Shaping a nanobody against a Demequina thioredoxin family protein

The target was a thioredoxin family protein from Demequina, possibly a single domain of it. The site was a patch of helix, strand and loop where aromatic side chains lay among charged ones. Every structure and binding effect described here came from computation rather than measurement.

Target sequence: MAPRVSLLVRAGCHLCADARALVEQECATADVDWREVDVDAHERLAERFGDEVPVVIVDQQVVGFWRIDPARLRAALQAGPGSVHA

Starting nanobody: QVQLVESGGGLVQAGGSLRLSCAASGYISSILGMGWYRQAPGKERELVAGILWSSDSTYYADSVKGRFTISRDNAKNTVYLQMNSLKPEDTAVYYCAAHSGLPTFTKYWGQGTQVTVSS

This is the structural model for those sequences.
């Protein structure tokens, strides 16, 4: 089962360390698994998100990019899977 | 659709200032944030400054902190980049970008405007 949270990053990304620390902290607090994804290992991700890294995706929805709002991430983690309807 | 029109680039002496503008039109109510990127010859494009609509939170690359200021004028649907104390290493094509949340996360780019800082 894929983790609920993906943090999209890229080599040389100056904002990515802060985003990683935040995601690690908030996911640990919420007891939610997460993964880090290098956009350059995936051509479609690099094309779609490469200029916006770091990007945080929770339950298939972008919850933040560039500078991640901790409150928005926390709210998305607490809402649980499937709370956003297409 | 969101259309972006950039202006304000040009040639300037080191230590000088420029103000870039990016006017947004079209379906602007869906914009989540806007930013300025730059790309120098032979280098990767980099995020220079960004502003998020929901929080008015701003971001600046370390190389421009204290020298560049991003701002917006909601009445004109325009963001600005005030660039002060310019250095030759600021020479690049500057691109405005807008991020829309509808129907899915979508990015729009301006045409780019050249900024050249001579010593």
């Amino acid at each position: 089962m894929a983790p609920r949270v993906s943090l999209l990053v890229r080599a040389g990304c100056h904002l990515c360390a802060d985003a990683r620390a935040l995601v690690e902290q908030e996911c640990a607090t919420a007891d939610v698994d997460w993964r880090e994804v290098d956009v350059d290992a995936h051509e479609r991700l690099a094309e779609r998100f490469g200029d916006e890294v770091p990007v945080v995706i929770v339950d298939q929805q972008v919850v933040g990019f560039w500078r991640i709002d901790p409150a928005r991430l926390r709210a998305a983690l607490q809402a649980g899977p499937g709370s956003v309807h297409a | 659709q969101v259309q972006l029109v950039e202006s304000g680039g040009g040639l300037v002496q080191a230590g000088g200032s420029l103000r870039l503008s990016c006017a947004a039109s079209g379906y602007i109510s869906s914009i989540l944030g806007m930013g300025w990127y730059r790309q120098a010859p032979g280098k990767e494009r980099e995020l220079v400054a960004g502003i998020l609509w929901s929080s008015d939170s701003t971001y600046y690359a370390d190389s421009v902190k204290g020298r560049f200021t991003i701002s917006r004028d909601n009445a004109k649907n325009t963001v600005y980049l005030q660039m002060n104390s310019l250095k030759p290493e600021d020479t690049a094509v500057y691109y405005c970008a807008a991020h829309s949340g509808l129907p899915t996360f979508t990015k729009y780019w301006g045409q780019g405007t050249q900024v050249t800082v001579s010593s």

Residues are numbered sequentially along each chain, not by an antibody scheme. At the start, the nanobody's CDR3 lay against target F49, E52, V62, F65 and W66, while CDR2 reached target L15, F65 and R67. Framework residues met target D51 and W66. Swaps always refer to the nanobody, and each design was built on and compared with the current lead, the best design so far.

The first design paired S54T and S57D in CDR2, and predicted affinity stayed about level. The serines had only grazed target R72 and R67, respectively. Aspartate can pair with arginine, but the variant could not be placed with confidence, so there was no evidence of such a pairing. The starting nanobody remained the lead.

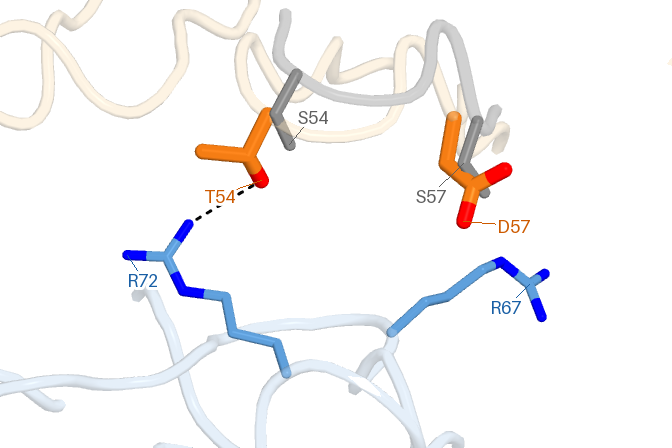
S54T and S57D near target R67 and R72, with old side chains in gray, new ones in orange and target residues in blue. Only one of the repeated predictions is pictured each time, with dashes for its possible hydrogen bonds; the text counts only contacts that most of the models share.

With H99W in CDR3, predicted affinity rose sharply. Like the histidine, the tryptophan hydrogen-bonded to target E52 and packed against E52, F65 and W66. Its larger ring probably covered this aromatic patch more fully while keeping an NH for the carboxylate. Elsewhere, nanobody Y37 gained a hydrogen bond to target D51, and nanobody S57 settled against target R67. This design became the lead.

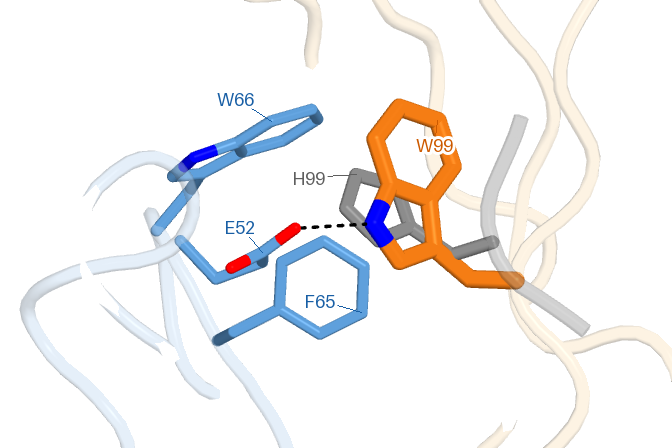
H99W beside target E52, F65 and W66.

G50L in CDR2 scored far below the current lead. The glycine had lain just within reach of target W66, and the leucine variant had no reliable pose. There may have been no room for a side chain here, and the swap was dropped.

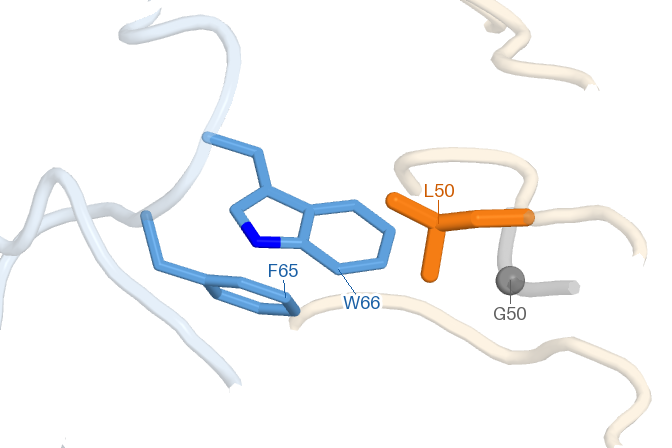
G50L beside target F65 and W66.

S54W in CDR2 left the ranking essentially unchanged. The serine had brushed target D69 and R72, and the tryptophan only brushed R72. A large ring apparently adds little without a surface to rest on, and the lead stayed as it was.

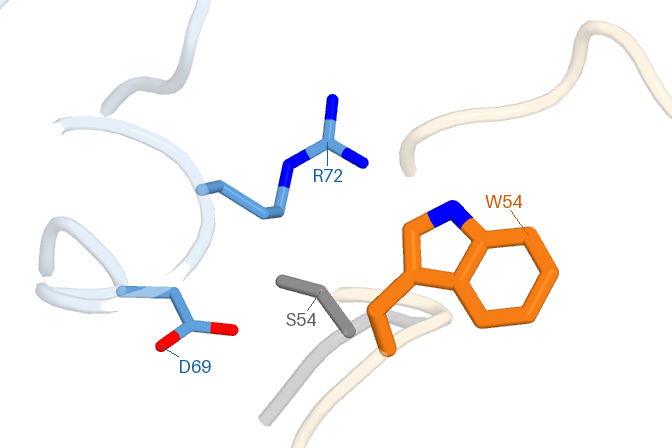
S54W near target D69 and R72.

Combining S54W with G101I in CDR3 gave a better predicted binder. This time the tryptophan hydrogen-bonded to the backbone of target R67 and lay along the target loop of R67, I68, D69 and P70. Position 101 went from skimming target Q61 to skimming V62, R72 and A86. Nanobody L52 gained packing against target R67, while nanobody S57 lost it. Since S54W alone had been neutral, the isoleucine may have helped the ring find its seat, though G101I was never tested alone. Both swaps were carried forward.

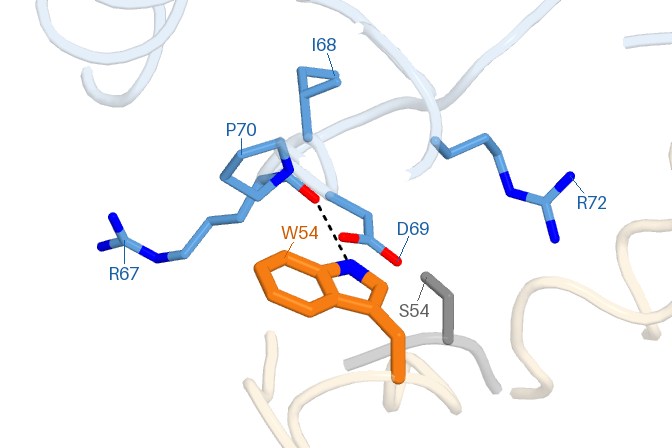
S54W beside target R67, I68, D69, P70 and R72.

L32Y in CDR1 with I51S in CDR2 ranked much lower. The leucine had packed against target F65, and the isoleucine had been at the edge of target W66. No dependable pose emerged. Tyrosine may have crowded the site, or serine may have weakened the nanobody's own packing, but the effects could not be separated. Neither swap was kept.

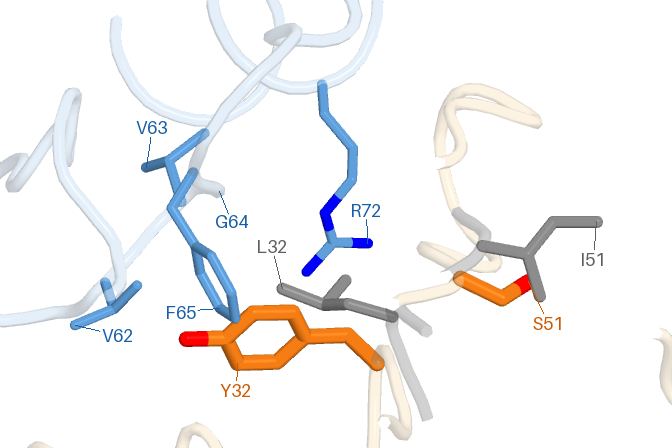
L32Y and I51S near target V62, V63, G64, F65 and R72.

Predicted affinity fell steeply with L52M in CDR2. Leucine had packed against target F65, W66 and R67, whereas methionine reached only F65. Nanobody W54 also lost its backbone hydrogen bond to target R67 and its packing against R67 and I68. The branched leucine seemed to support its neighbor in a way the flexible methionine did not, and it was retained.

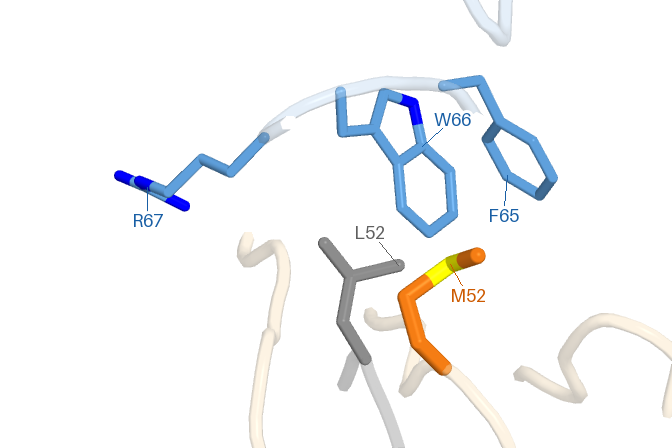
L52M beside target F65, W66 and R67.

W54S with W99R made a far poorer predicted binder. This removed both the ring on the target's R67 loop and the ring against target E52, F65 and W66, and the resulting pose was uncertain. Arginine could in principle pair with E52, but nothing suggested that this made up for the lost aromatic surface. The design was set aside, with neither swap singled out as the cause.

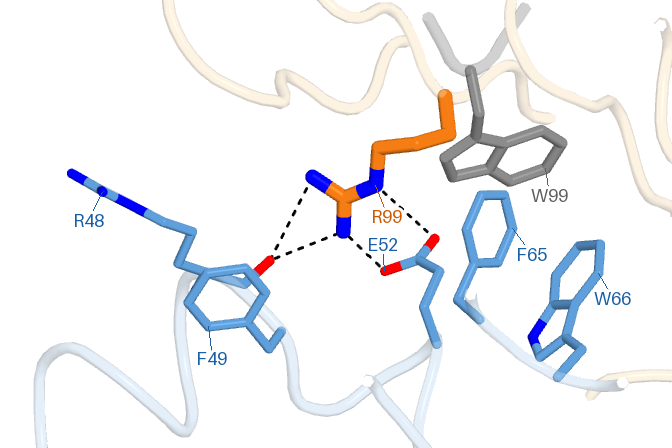
W99R near target R48, F49, E52, F65 and W66.

W54E with K107H in CDR3 also brought a large decrease in predicted affinity. Glutamate replaced the ring on the target loop, bringing a negative charge near target D69. Histidine, mostly uncharged at neutral pH, replaced a lysine that had formed salt bridges with target D51 and E52. Either could have hurt, and no trustworthy pose was available to decide between them. Both were discarded.

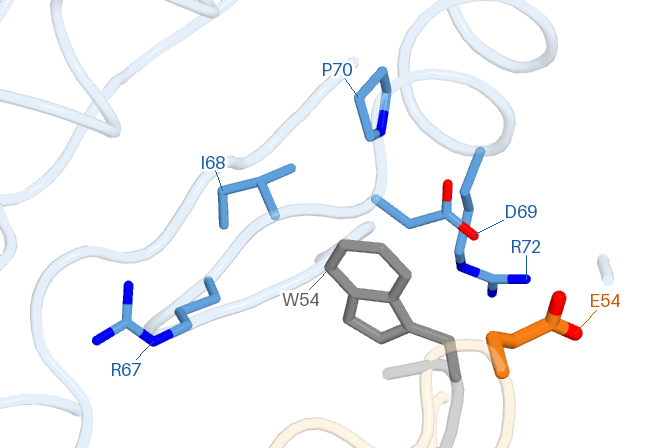
W54E near target R67, I68, D69, P70 and R72.

The CDR3 pair I101F and F105S ranked far below the current lead. The isoleucine had made only glancing contacts, but F105 had packed against target F49, E52, V62 and F65, with a backbone hydrogen bond to target R48. Serine would probably leave that largely hydrophobic surface uncovered, although added bulk at 101 could also have interfered. The variant's placement was unreliable, and the lead was unchanged.

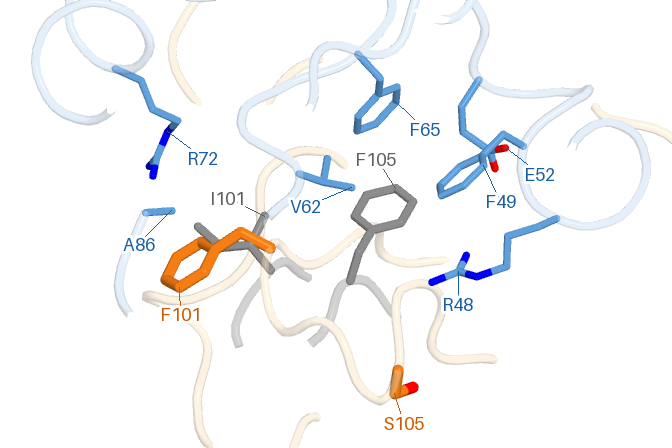
F105S and I101F, laid onto the earlier design's pose, near target R48, F49, E52, V62, F65, R72 and A86.

For Y59W in CDR2 with F105L, predicted affinity decreased. Position 59 still packed against target W66, and leucine at 105 kept the phenylalanine's partners and its backbone hydrogen bond. The contacts therefore did not explain the loss. Leucine may have filled its space less well, or tryptophan may have been too bulky. Neither went forward.

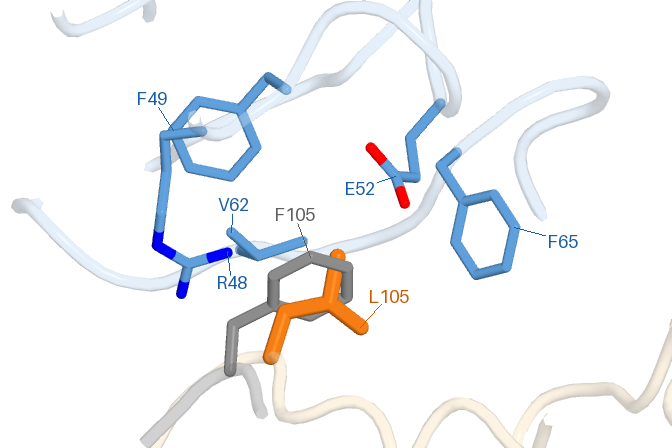
F105L beside target R48, F49, E52, V62 and F65.

W99G scored far below the current lead. Glycine offered nothing to replace the hydrogen bond to target E52 or the packing against F65 and W66, and no convincing pose was found. As a lone swap, it showed how much the prediction depended on this tryptophan, which stayed.

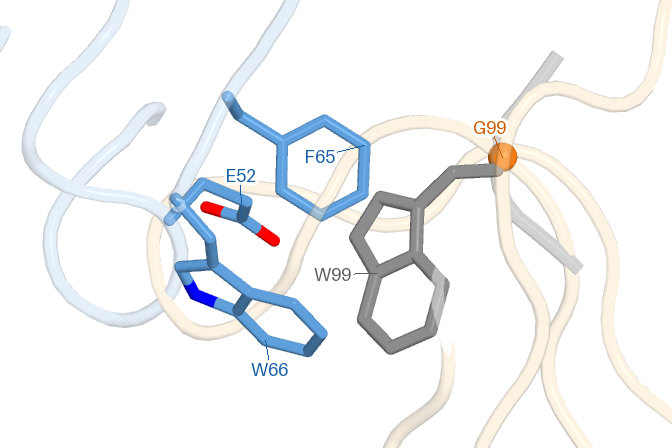
W99G, laid onto the earlier design's pose, near target E52, F65 and W66.

When S57N was combined with W99F, predicted affinity fell a long way. Asparagine packed against target R67, which serine had only grazed. Phenylalanine kept the tryptophan's packing partners but could not hydrogen-bond to target E52. Nanobody Y37 shifted its hydrogen bond from target D51 to E52, and nanobody K107 lost its salt bridge to D51. The result suggested that position 99 needed a donor as well as a ring, though S57N may have contributed. The lead was retained.

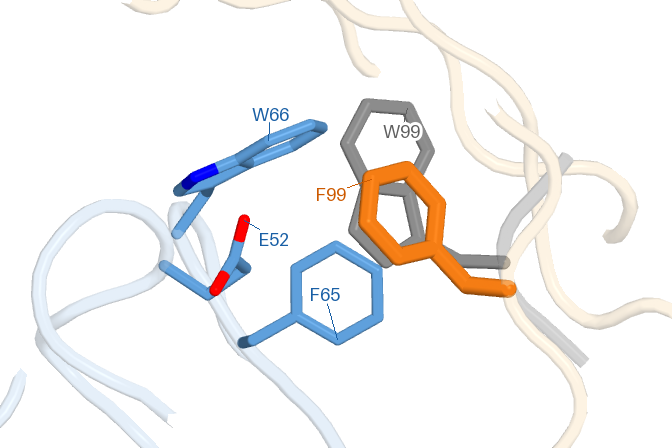
W99F beside target E52, F65 and W66.

L32I with Y59V ranked higher. Position 32 still packed against target F65, and position 59 against target W66. The visible change lay elsewhere, as nanobody I101 now packed against target V62, V63 and R72. The compact, beta-branched side chains may have let the nanobody settle closer, but neither could be credited alone. Both entered the new lead.

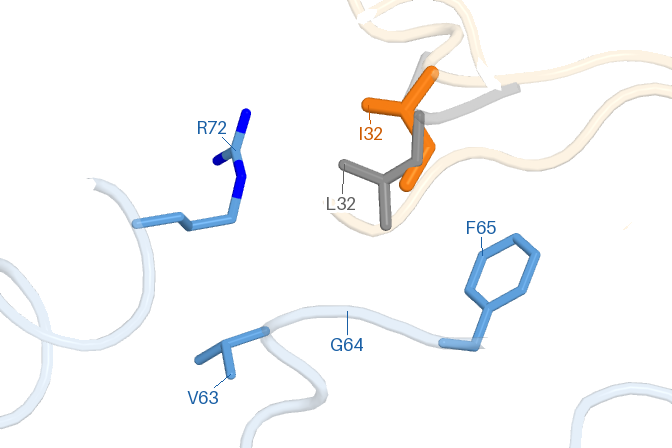
L32I near target V63, G64, F65 and R72.

S57A made no clear difference to predicted affinity. Alanine packed against target R67 where serine had only brushed it, suggesting that this extra contact was worth little. The serine stayed.

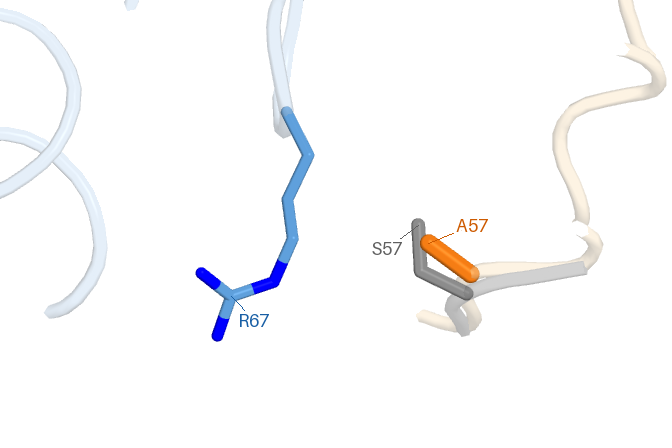
S57A beside target R67.

S100L in CDR3 scored about the same as the current lead. Neither serine nor leucine made lasting contact with the target, so the added hydrophobic surface apparently had no partner. The swap was not adopted.

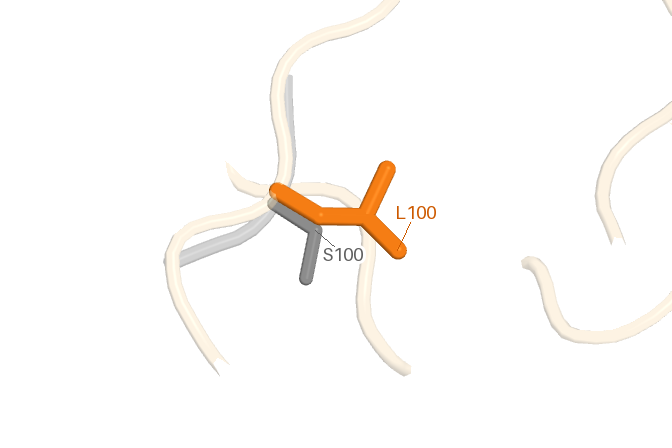
S100L, with no target residue close enough to be drawn.

L52M, repeated on the newer lead, gave a much poorer predicted binder. Methionine held on to target F65 and W66 but lost R67, and nanobody W54 lost its packing against target P70. In both backgrounds, this seemingly mild swap had loosened the hold on the target loop, so leucine was kept.

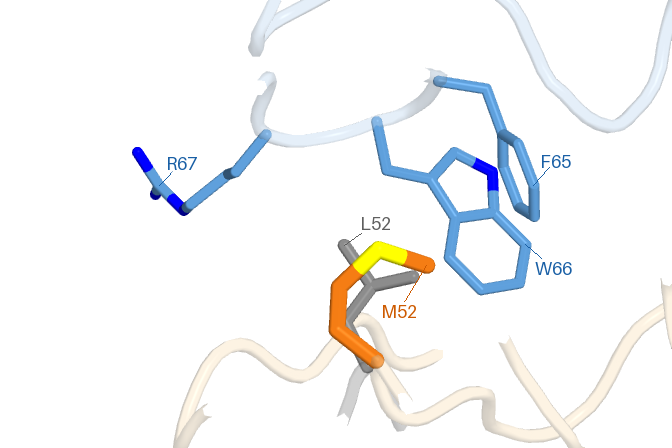
L52M beside target F65, W66 and R67.

The best design overall carried L32I, S54W, Y59V, H99W and G101I. It ranked far above the starting nanobody, and its interface was predicted with confidence.

Final nanobody: QVQLVESGGGLVQAGGSLRLSCAASGYISSIIGMGWYRQAPGKERELVAGILWWSDSTVYADSVKGRFTISRDNAKNTVYLQMNSLKPEDTAVYYCAAWSILPTFTKYWGQGTQVTVSS

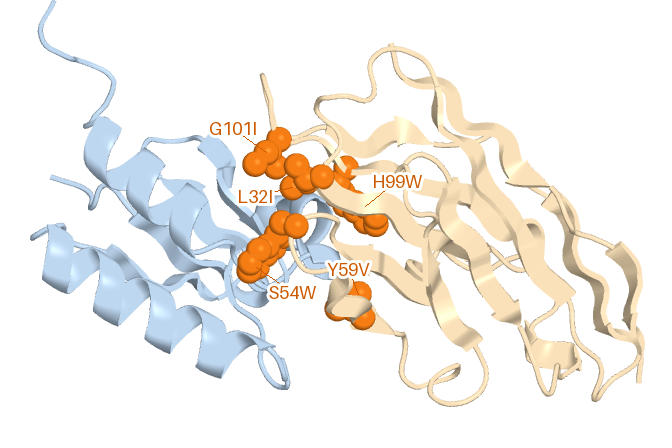
The whole final complex, with the target in pale blue, the nanobody in pale orange and side chains that differ from the start as orange spheres.

The predictions favored a binder that covered target F65 and W66 while satisfying the neighboring acids. The clearest preference was tryptophan at nanobody position 99, offering a broad ring and a hydrogen bond to target E52. Leucine at 52 bridged target F65, W66 and R67. Tryptophan at 54 covered the target loop from R67 to P70, a fit that appeared once isoleucine was present at 101, beside target V62, V63 and R72. Evidence from paired swaps favored compact branched residues at 32 and 59, phenylalanine at 105 against target F49, V62 and F65, and lysine at 107 for a salt bridge to target E52. Framework Y37 and L47, never varied, completed the interface at target D51 and W66.

The predictions argued against bulk at nanobody position 50, methionine at 52 and loss of the tryptophan at 99. Less directly, they disfavored trading the rings at 54 and 105 for small or charged side chains. They showed no clear reward for alanine at 57 or leucine at 100, where the nanobody met the target lightly or not at all.